The target is the tail assembly chaperone from Emilbogenvirinae.

Target sequence: MGTSFESLVSRAQKRNKGKNRKPFVLEIQDDDPITIAYPDAVKSMEYEAATTVREQIRILAGADYPRLMDLFRGEDISVVQILLTEMWDQWNDDSHDVPGGKEV

Starting binder sequence: SKEDIKNLKELIDFIKKNTNKFYIEGPTPESVEKAHEEIKKLASKLSPKVKKYLKKLQEKVDAMIAAGSSPVTIANVLVKILLVSEKILEALLN

Co-folded model of the target and the binder:
């Protein structure tokens, strides 16, 4: 009688309604884009267990990880920082007030 | 104000240096907590008008530390504080 798995899924979907959990699309000049899916529950737990940013990116990017590492080669670490921040800004729908009102 | 610009630049330099290191060498619980305490000290020099933009993020980091969240994930929020601080500075300079 108790709780069904399907009812948990339904309740979670209701709680998350309105959040932008569509894949994050990284456009690349003169190449196919890299599309990174919002992590499912298992990937989310793996992400939180990671002890390095490199591993967090590996978990998110999956098969595209080697291609991402090639793109980062020769770039400042801030490129990685900005990418990761923008992905989570999208998925958490984290608007944040700044002077001037241009950023969410 | 001119004082807010000076203090914000100092805050940005500190956060940038620490978060670059955390992304390269991996943070520990001790290192992220120490960095956040210094960030709070530096931010306390800002006027209330400027501080309001950082308060919610700082409270989030406090809660994450208290909850024992991963140091890497905490470092990611410190990067968000950096990026917001840079936007505030940009606005003050324009």
């Amino acid at each position: 009688m108790g709780t069904s798995f399907e009812s948990l899924v339904s309740r979670a979907q209701k709680r998350n309604k309105g959040k932008n959990r569509k894949p994050f699309v990284l456009e690349i000049q003169d190449d196919d884009p890299i599309t990174i899916a919002y992590p499912d529950a298992v990937k989310s737990m793996e992400y939180e267990a990671a002890t390095t940013v490199r591993e967090q990116i590996r978990i998110l990017a999956g098969a595209d990880y080697p291609r991402l590492m090639d793109l980062f080669r020769g770039e400042d670490i801030s490129v990685v920082q900005i990418l990761l921040t923008e992905m989570w800004d999208q998925w958490n729908d984290d608007s944040h007030d700044v002077p001037g009102g241009k950023e969410v | 104000s001119k004082e807010d610009i000076k203090n914000l630049k100092e805050l940005i330099d500190f956060i940038k240096k620490n978060t670059n290191k955390f992304y390269i060498e991996g943070p520990t619980p001790e290192s992220v907590e120490k960095a956040h305490e210094e960030i709070k000290k530096l931010a306390s020099k800002l006027s209330p008008k400027v501080k309001k933009y950082l308060k919610k993020l700082q409270e989030k980091v406090d809660a994450m530390i208290a909850a024992g969240s991963s140091p890497v994930t905490i470092a990611n929020v410190l990067v968000k504080i950096l990026l917001v601080s840079e936007k505030i500075l940009e606005a003050l300079l324009n």

Every structure and outcome described here is a computed prediction, and no affinity was measured.

## Variant 1: I88L

With I88L, in the binder's fourth helix, predicted affinity was essentially unchanged. Ile88 had rested against the target's Pro99, whereas leucine, its differently branched isomer, leaned on Val98. Binder Ala91 lost Pro99 and Tyr53 lost Asp97, while binder Leu92 reached Val104 and Lys80 hydrogen-bonded to the backbone of Asp94. These trades seem to have balanced out, and the starting design remained the baseline.

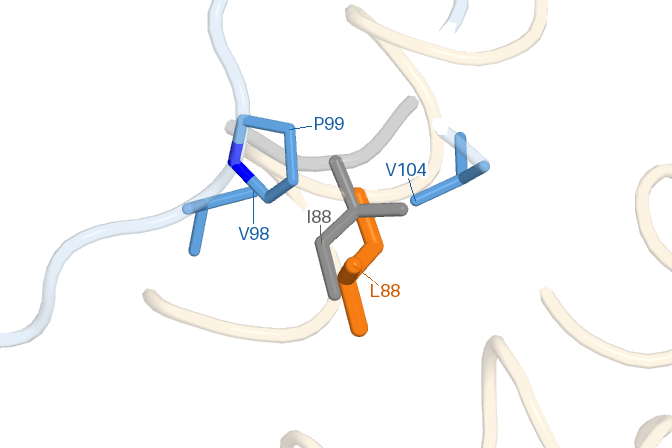
I88L beside target Val98, Pro99 and Val104, with the old side chain in gray, the new one in orange and target residues in blue. Dashes in these pictures mark polar contacts in a single prediction; some don't hold up in repeat predictions, and the text doesn't count them.

## Variant 2: T73N

Predicted affinity rose with T73N, also in helix 4. Threonine had hydrogen-bonded to the target's Glu48 and Gln56, and asparagine kept both partners. Its amide can donate and accept hydrogen bonds at a longer reach, which may suit this polar patch. The contacts alone do not explain the gain, since the packing against Glu48 disappeared, as did binder Asn76's bond to target Tyr47. This variant became the baseline.

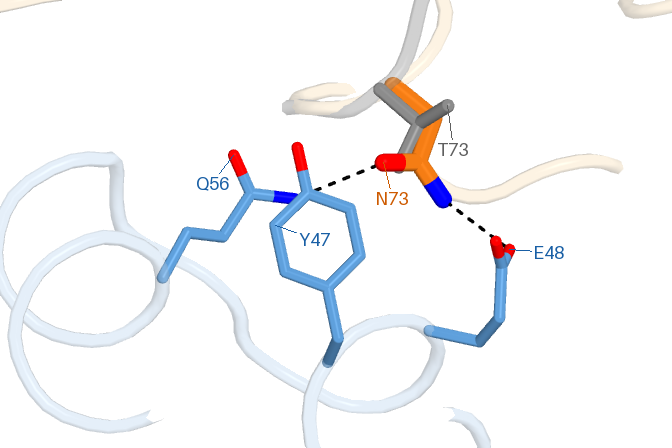
T73N with target Tyr47, Glu48 and Gln56.

## Variant 3: T19Q + L57T + K80I

The combination T19Q + L57T + K80I was predicted to bind far more weakly. In the baseline, binder Thr19 had made a backbone hydrogen bond with target Gln81, Leu57 had lain against His96, and Lys80 had formed a salt bridge with Asp89. Isoleucine cannot replace that charge pairing, a plausible cost. However, the variant could not be placed reliably on the target, so its contacts were unknown. It was discarded.

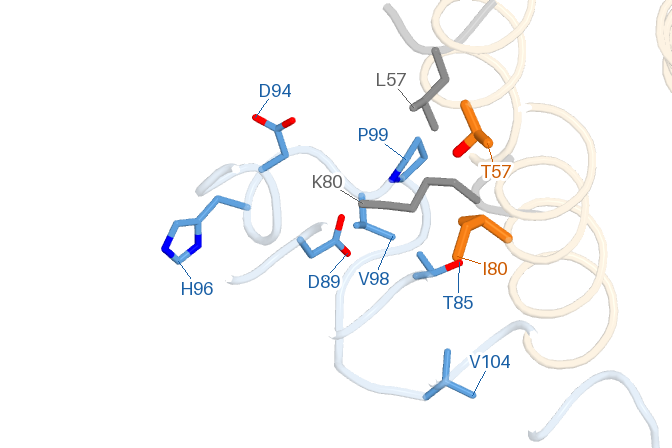
K80I and L57T near target Thr85, Asp89, Asp94, His96 and Val98.

## Variant 4: N73I + K80E + V84I

Predicted affinity fell sharply for N73I + K80E + V84I, all in helix 4. Isoleucine at 73 touched the target's Tyr47 and Glu48 but gave up asparagine's hydrogen bonds. Glutamate at 80 put a negative charge beside target Asp89, replacing a salt bridge with likely repulsion. Binder Ile84 met His96 just as valine had. The first two mutations are the likelier causes, and none of the three was kept.

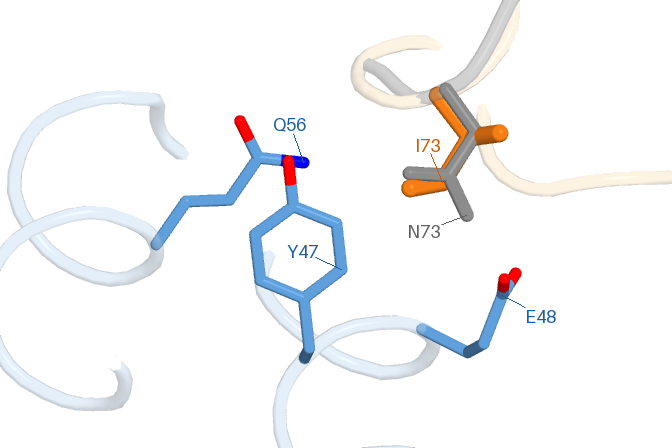
N73I with target Tyr47, Glu48 and Gln56.

## Variant 5: S70G + N76H + L82R

S70G + N76H + L82R increased predicted affinity. In helix 4, His76 kept asparagine's hydrogen bond to target Gln56 and restored the one to Tyr47. Binder Leu82 had only grazed target Gln81, but the longer, polar arginine hydrogen-bonded to it. In the binder's loop, Gly70 lost serine's faint contact with Glu48 and Ala50, while elsewhere binder Ile24 settled against target Ile77.

The added hydrogen bonds offer a reasonable explanation, although no mutation was tested alone. All three entered the baseline.

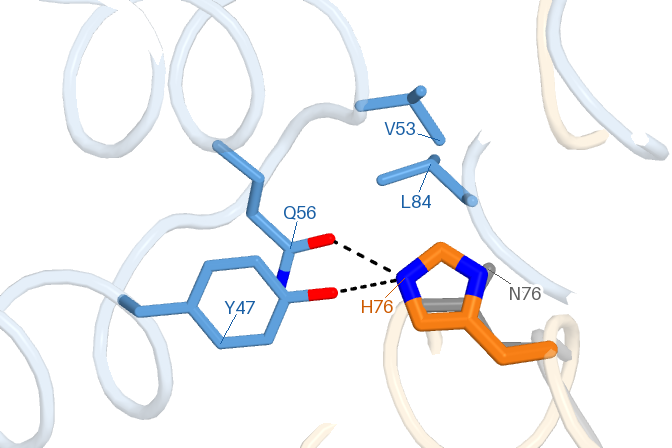
N76H among target Tyr47, Val53, Gln56 and Leu84.

## Variant 6: L57N + N73K + A91L

For L57N + N73K + A91L, predicted affinity was much lower. Binder Asn73 had been bonding to the backbone and side chain of target Glu48 and to Gln56. Lysine exchanged that network for a salt bridge and packing with Glu48. In helix 3, Asn57 lost leucine's contact with target His96, while in helix 4, Leu91 stayed on Pro99 as alanine had.

Even with another new salt bridge, from binder Lys56 to target Asp97, charge pairing apparently did not make up for the losses. The baseline stood.

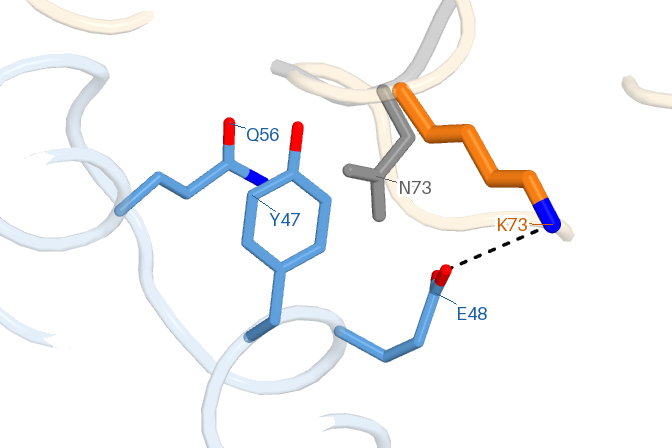
N73K with target Tyr47, Glu48 and Gln56.

## Variant 7: V72I

Predicted affinity held about level after V72I. Valine, in helix 4, had nestled against the target's Thr51, Thr52, Val53 and Gln56. The slightly larger isoleucine retained only Thr51 and Val53. The site appeared to tolerate an extra carbon without profiting from it, and Val72 stayed.

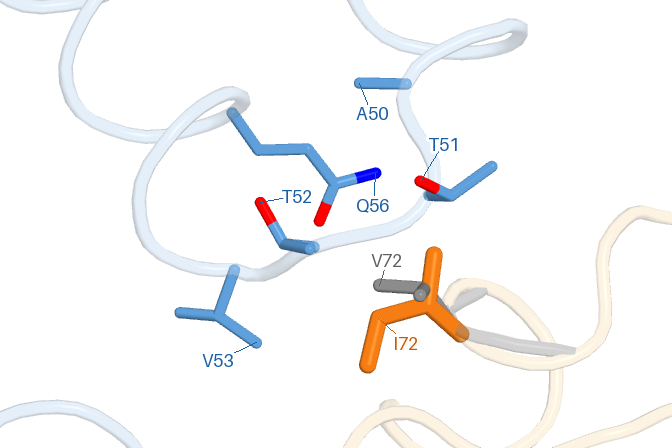
V72I against target Ala50, Thr51, Thr52, Val53 and Gln56.

## Variant 8: N20D + S31E + A35V

The variant N20D + S31E + A35V was predicted to bind more tightly. In helix 1, Asp20 preserved asparagine's contact with target Ile77 and its hydrogen bond to Gln81. Positions 31 and 35, in helix 2, had no consistent contact with the target before or after.

The visible changes lay elsewhere. Binder Lys16 gained a salt bridge to Asp76 and a hydrogen bond to Ser78, and binder Lys80 met Thr85. Meanwhile, binder Tyr23 left Val80 and Ile24 left Ile77. A small adjustment of helix 1 may have helped, but the responsible mutation is unknown. The trio was carried forward as the baseline.

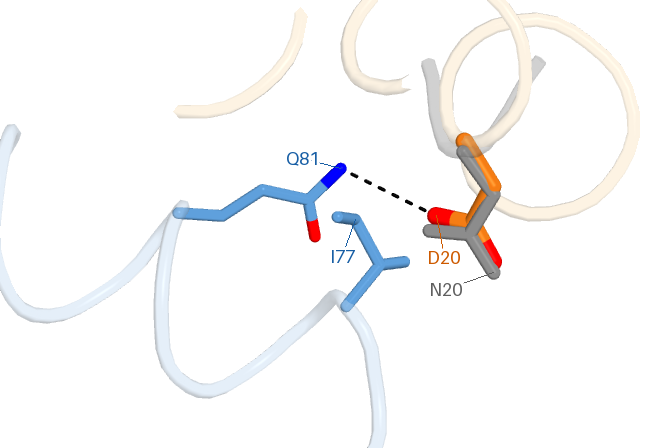
N20D beside target Ile77 and Gln81.

## Variant 9: R82K

R82K left predicted affinity about where it was. Lysine hydrogen-bonded to the target's Gln81 as arginine had, although binder Lys16 lost its bond to Ser78. Either long, positively charged donor seemed adequate at this helix 4 position. The baseline kept arginine.

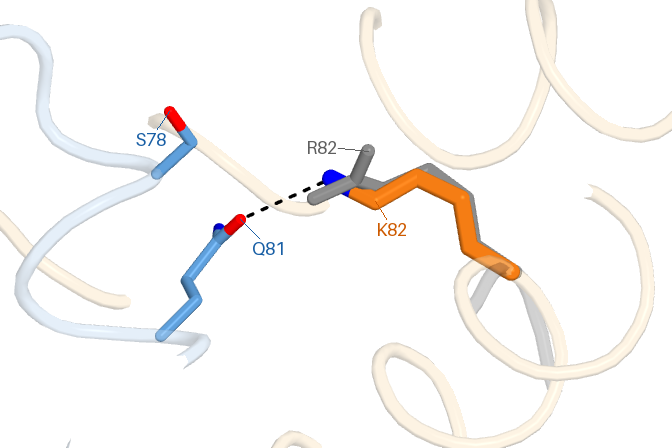
R82K near target Ser78 and Gln81.

## Variant 10: V72A

Predicted affinity decreased with V72A. Valine had fitted against the target's Thr51, Val53 and Gln56, which alanine's lone methyl group scarcely reached. A new contact between binder His76 and target Val53 did not compensate. Together with the neutral isoleucine result, this suggests that position 72 needs enough nonpolar bulk to fill its space. Valine was retained.

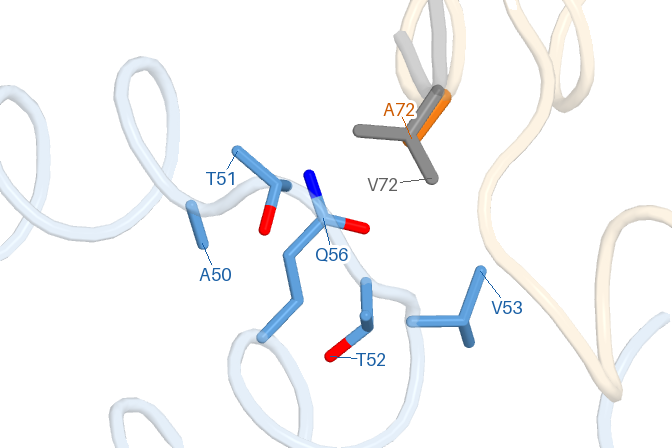
V72A against target Ala50, Thr51, Thr52, Val53 and Gln56.

## Variant 11: H76W + K80Y + K87P

With H76W + K80Y + K87P, predicted affinity fell steeply. No trustworthy bound arrangement emerged, so only the old contacts offer clues. Binder His76 had bonded to target Tyr47 and Gln56, Lys80 had engaged Thr85, Asp89 and the Asp94 backbone, and Lys87 had lain along Val98. Bulky aromatics may have disrupted the polar contacts, and proline, which lacks a backbone NH, could have distorted helix 4. All three were dropped.

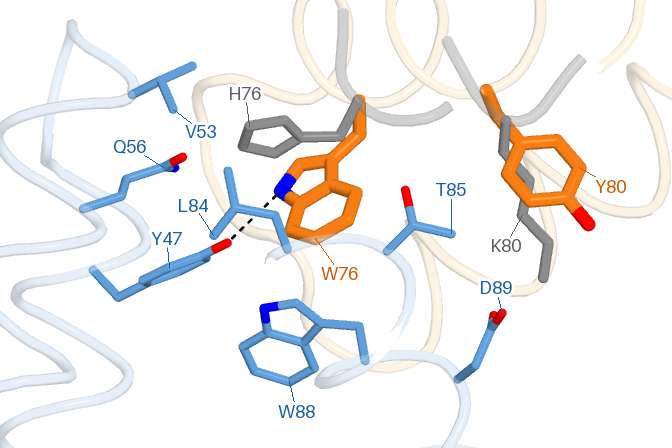
H76W and K80Y near target Tyr47, Gln56, Thr85, Trp88 and Asp89.

## Variant 12: T19H + N73R + I88Q

T19H + N73R + I88Q was predicted to bind much more weakly, and its position on the target was too uncertain to read. Binder Thr19 had by now only brushed target Gln81, but Asn73 had held Glu48 and Gln56, and Ile88 had covered Pro99. Arginine may be too long for the first of those sites, and glutamine too polar for the proline ring. The baseline was unchanged.

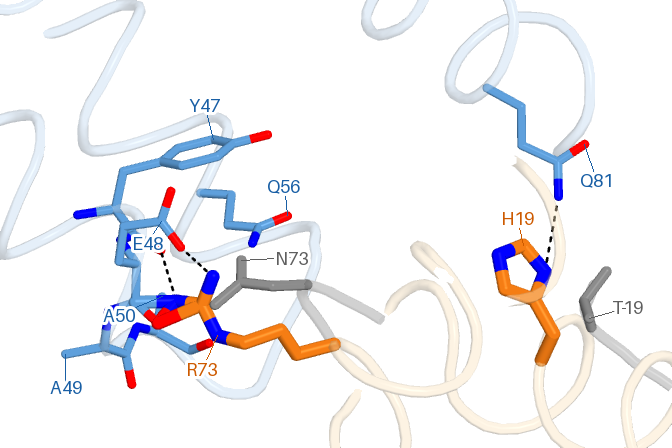
N73R and T19H near target Tyr47, Glu48, Gln56 and Gln81.

## Variant 13: K16R + Y23Q + V84I

Predicted affinity was far lower for K16R + Y23Q + V84I. Despite keeping the positive charge, Arg16 maintained neither of lysine's links to target Asp76 and Ser78. Gln23, also in helix 1, still touched Val53, Ile77 and Gln81, but offered less nonpolar surface than tyrosine's ring. In helix 4, Ile84 gained packing with target His96 and Val98, while Val72 lost Val53 and His76 lost Tyr47. The helix 1 mutations may have loosened the wider interface, and the variant was set aside.

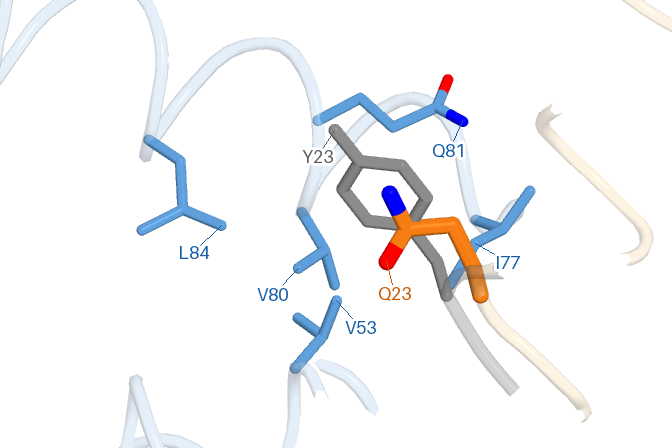
Y23Q among target Val53, Ile77, Val80, Gln81 and Leu84.

## Variant 14: P27A + Y53F + L83D

The mutations P27A + Y53F + L83D lowered predicted affinity. Binder Leu83 had sat against the target's Ile82 and Thr85, whereas the short, charged aspartate hardly reached Thr85. In helix 3, Phe53 kept tyrosine's contact with Pro99 but traded Val104 for Asp97 and Val98. In a binder loop, Ala27 lost proline's slight touch on Thr51.

Binder Lys16 also released Asp76 and Ser78, although Lys80 gained a salt bridge to Asp94. Lost hydrophobic packing at 83 is one plausible cause, and the baseline stayed in place.

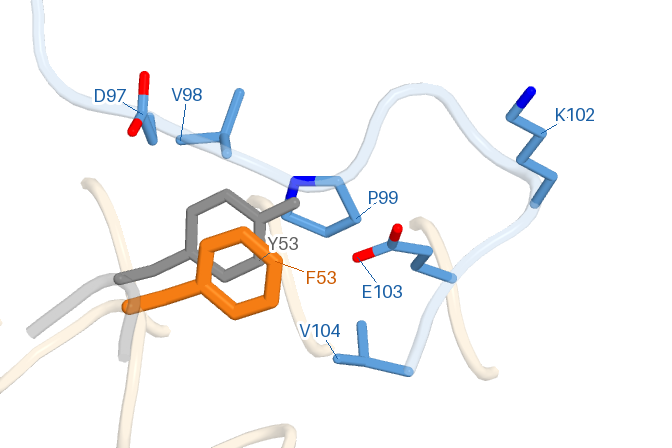
Y53F beside target Asp97, Val98, Pro99 and Val104.

## Variant 15: Y23W + Y53S + L83M

Predicted affinity decreased greatly with Y23W + Y53S + L83M, and no dependable model of the complex resulted. All three mutations altered packing residues: binder Tyr23 had contacted target Val53, Ile77 and Gln81, Tyr53 had covered Pro99 and Val104, and Leu83 had met Ile82 and Thr85. Tryptophan might crowd its site, serine would leave a gap, and methionine is more flexible than leucine. Their effects could not be separated, and none was adopted.

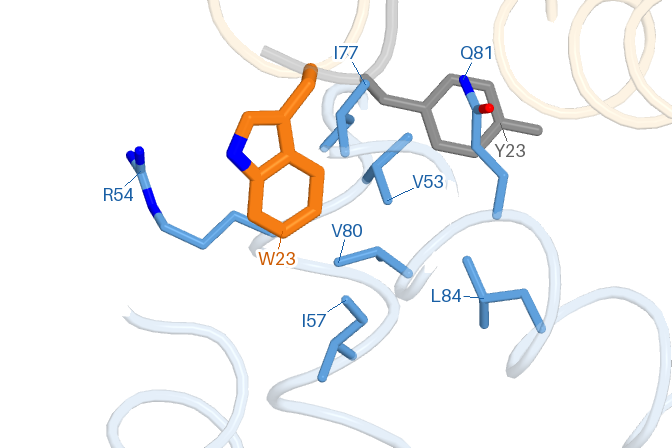
Y23W among target Val53, Ile77, Val80, Gln81 and Leu84.

## Variant 16: Y53Q + N73R + K80R

For Y53Q + N73R + K80R, predicted affinity fell a long way. The binder shifted on the target, with Gln53 losing tyrosine's hold on Pro99 and Val104. Arg73 formed a salt bridge with target Glu48 but gave up Gln56, much as lysine had. Arg80 kept the bridge to Asp89 while losing Thr85 and the Asp94 backbone. Binder Lys87 and Ile88 also came away from Val98 and Pro99. Matching charges seemed insufficient without the surrounding fit, and the baseline was kept.

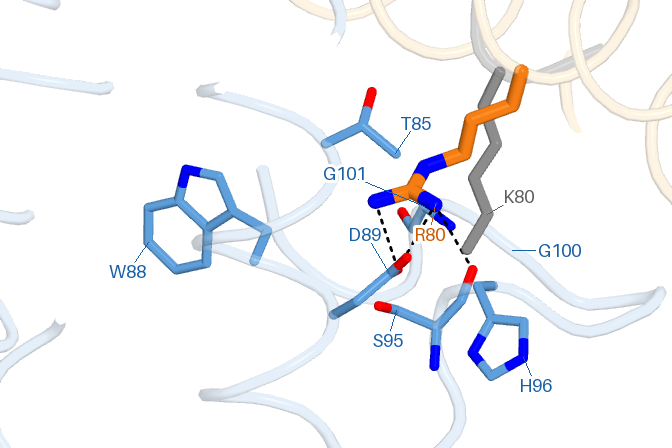
K80R near target Thr85, Trp88, Asp89 and His96.

## Variant 17: N73S + K80I + L83R

N73S + K80I + L83R gave a much lower predicted affinity. Ser73 still bonded to target Glu48 and Gln56 but missed the Glu48 backbone. Ile80 abandoned lysine's partners for His96, and Arg83 took over the salt bridge to Asp89 at the expense of leucine's packing on Ile82 and Thr85. Binder Lys16 lost Asp76 and Ser78 as well. Moving the positive charge along helix 4 apparently could not reproduce the original arrangement, so the variant was not kept.

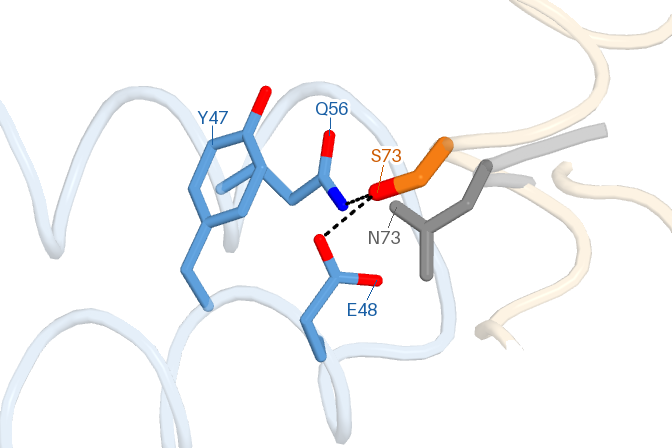
N73S with target Tyr47, Glu48 and Gln56.

## Variant 18: F22D

After the single mutation F22D, in helix 1, the binder was predicted to bind far more weakly. Both phenylalanine and aspartate only skimmed the target's Val53, and binder Tyr23 and Val84 actually gained contacts with Val80 and Val104, respectively. The interface contacts therefore do not explain the result. Phe22 may support the binder's own hydrophobic core, where a charge would be costly. It remained in the baseline.

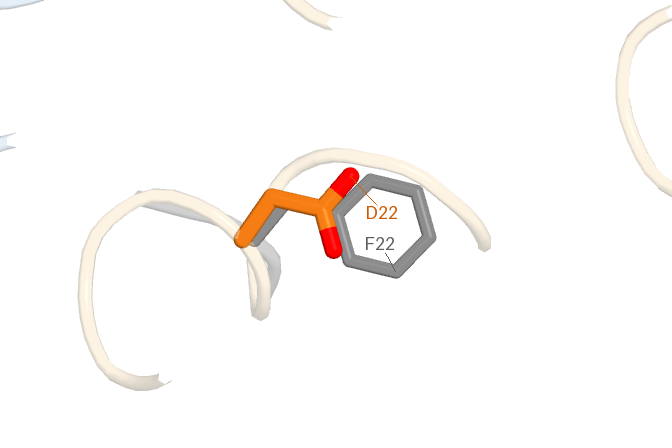
F22D, with no target residue close enough to be drawn.

## The design and its lessons

The best design was variant 8, carrying N20D + S31E + A35V + S70G + T73N + N76H + L82R. Its predicted affinity was far higher than that of the starting binder, and its interface was modelled with confidence.

Final binder sequence: SKEDIKNLKELIDFIKKNTDKFYIEGPTPEEVEKVHEEIKKLASKLSPKVKKYLKKLQEKVDAMIAAGSGPVNIAHVLVKIRLVSEKILEALLN

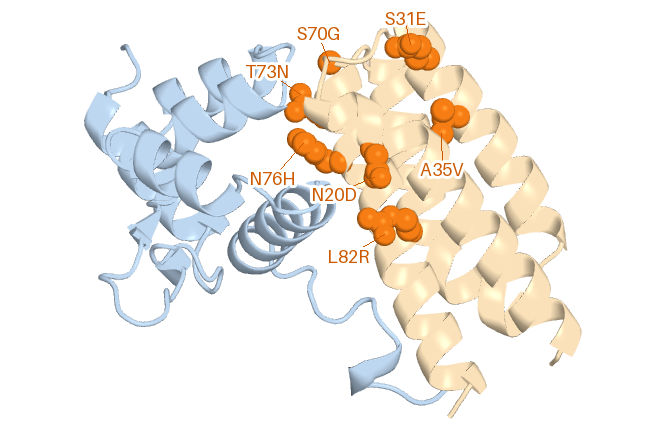
The final complex, with the target in pale blue, the binder in pale orange and side chains that differ from the start as orange spheres.

The predictions favor a binder whose fourth helix combines well-placed polar groups with snug packing. The target's Tyr47, Glu48 and Gln56 suit compact hydrogen-bonding side chains, here Asn73 and His76. Next door, binder position 72 prefers valine or isoleucine to alanine. Target Asp89 pairs with binder Lys80, while Gln81 takes hydrogen bonds from binder Asp20 and either arginine or lysine at 82. Binder Lys16 serves target Asp76 and Ser78.

For packing, the predictions favor binder Tyr23 against target Val53 and Ile77, and Leu83 against Ile82 and Thr85. The target's Val98, Pro99 and Val104 suit the nonpolar surface supplied by binder Tyr53, Ala91, the stem of Lys87, and isoleucine or leucine at 88.

The clearest things to avoid are shrinking Val72 to alanine and replacing Phe22 with aspartate. Variants that replaced Lys80, put long cations at 73, or made positions 23, 53 or 83 more polar also had lower predicted affinity, although those warnings are less certain because each came with other mutations.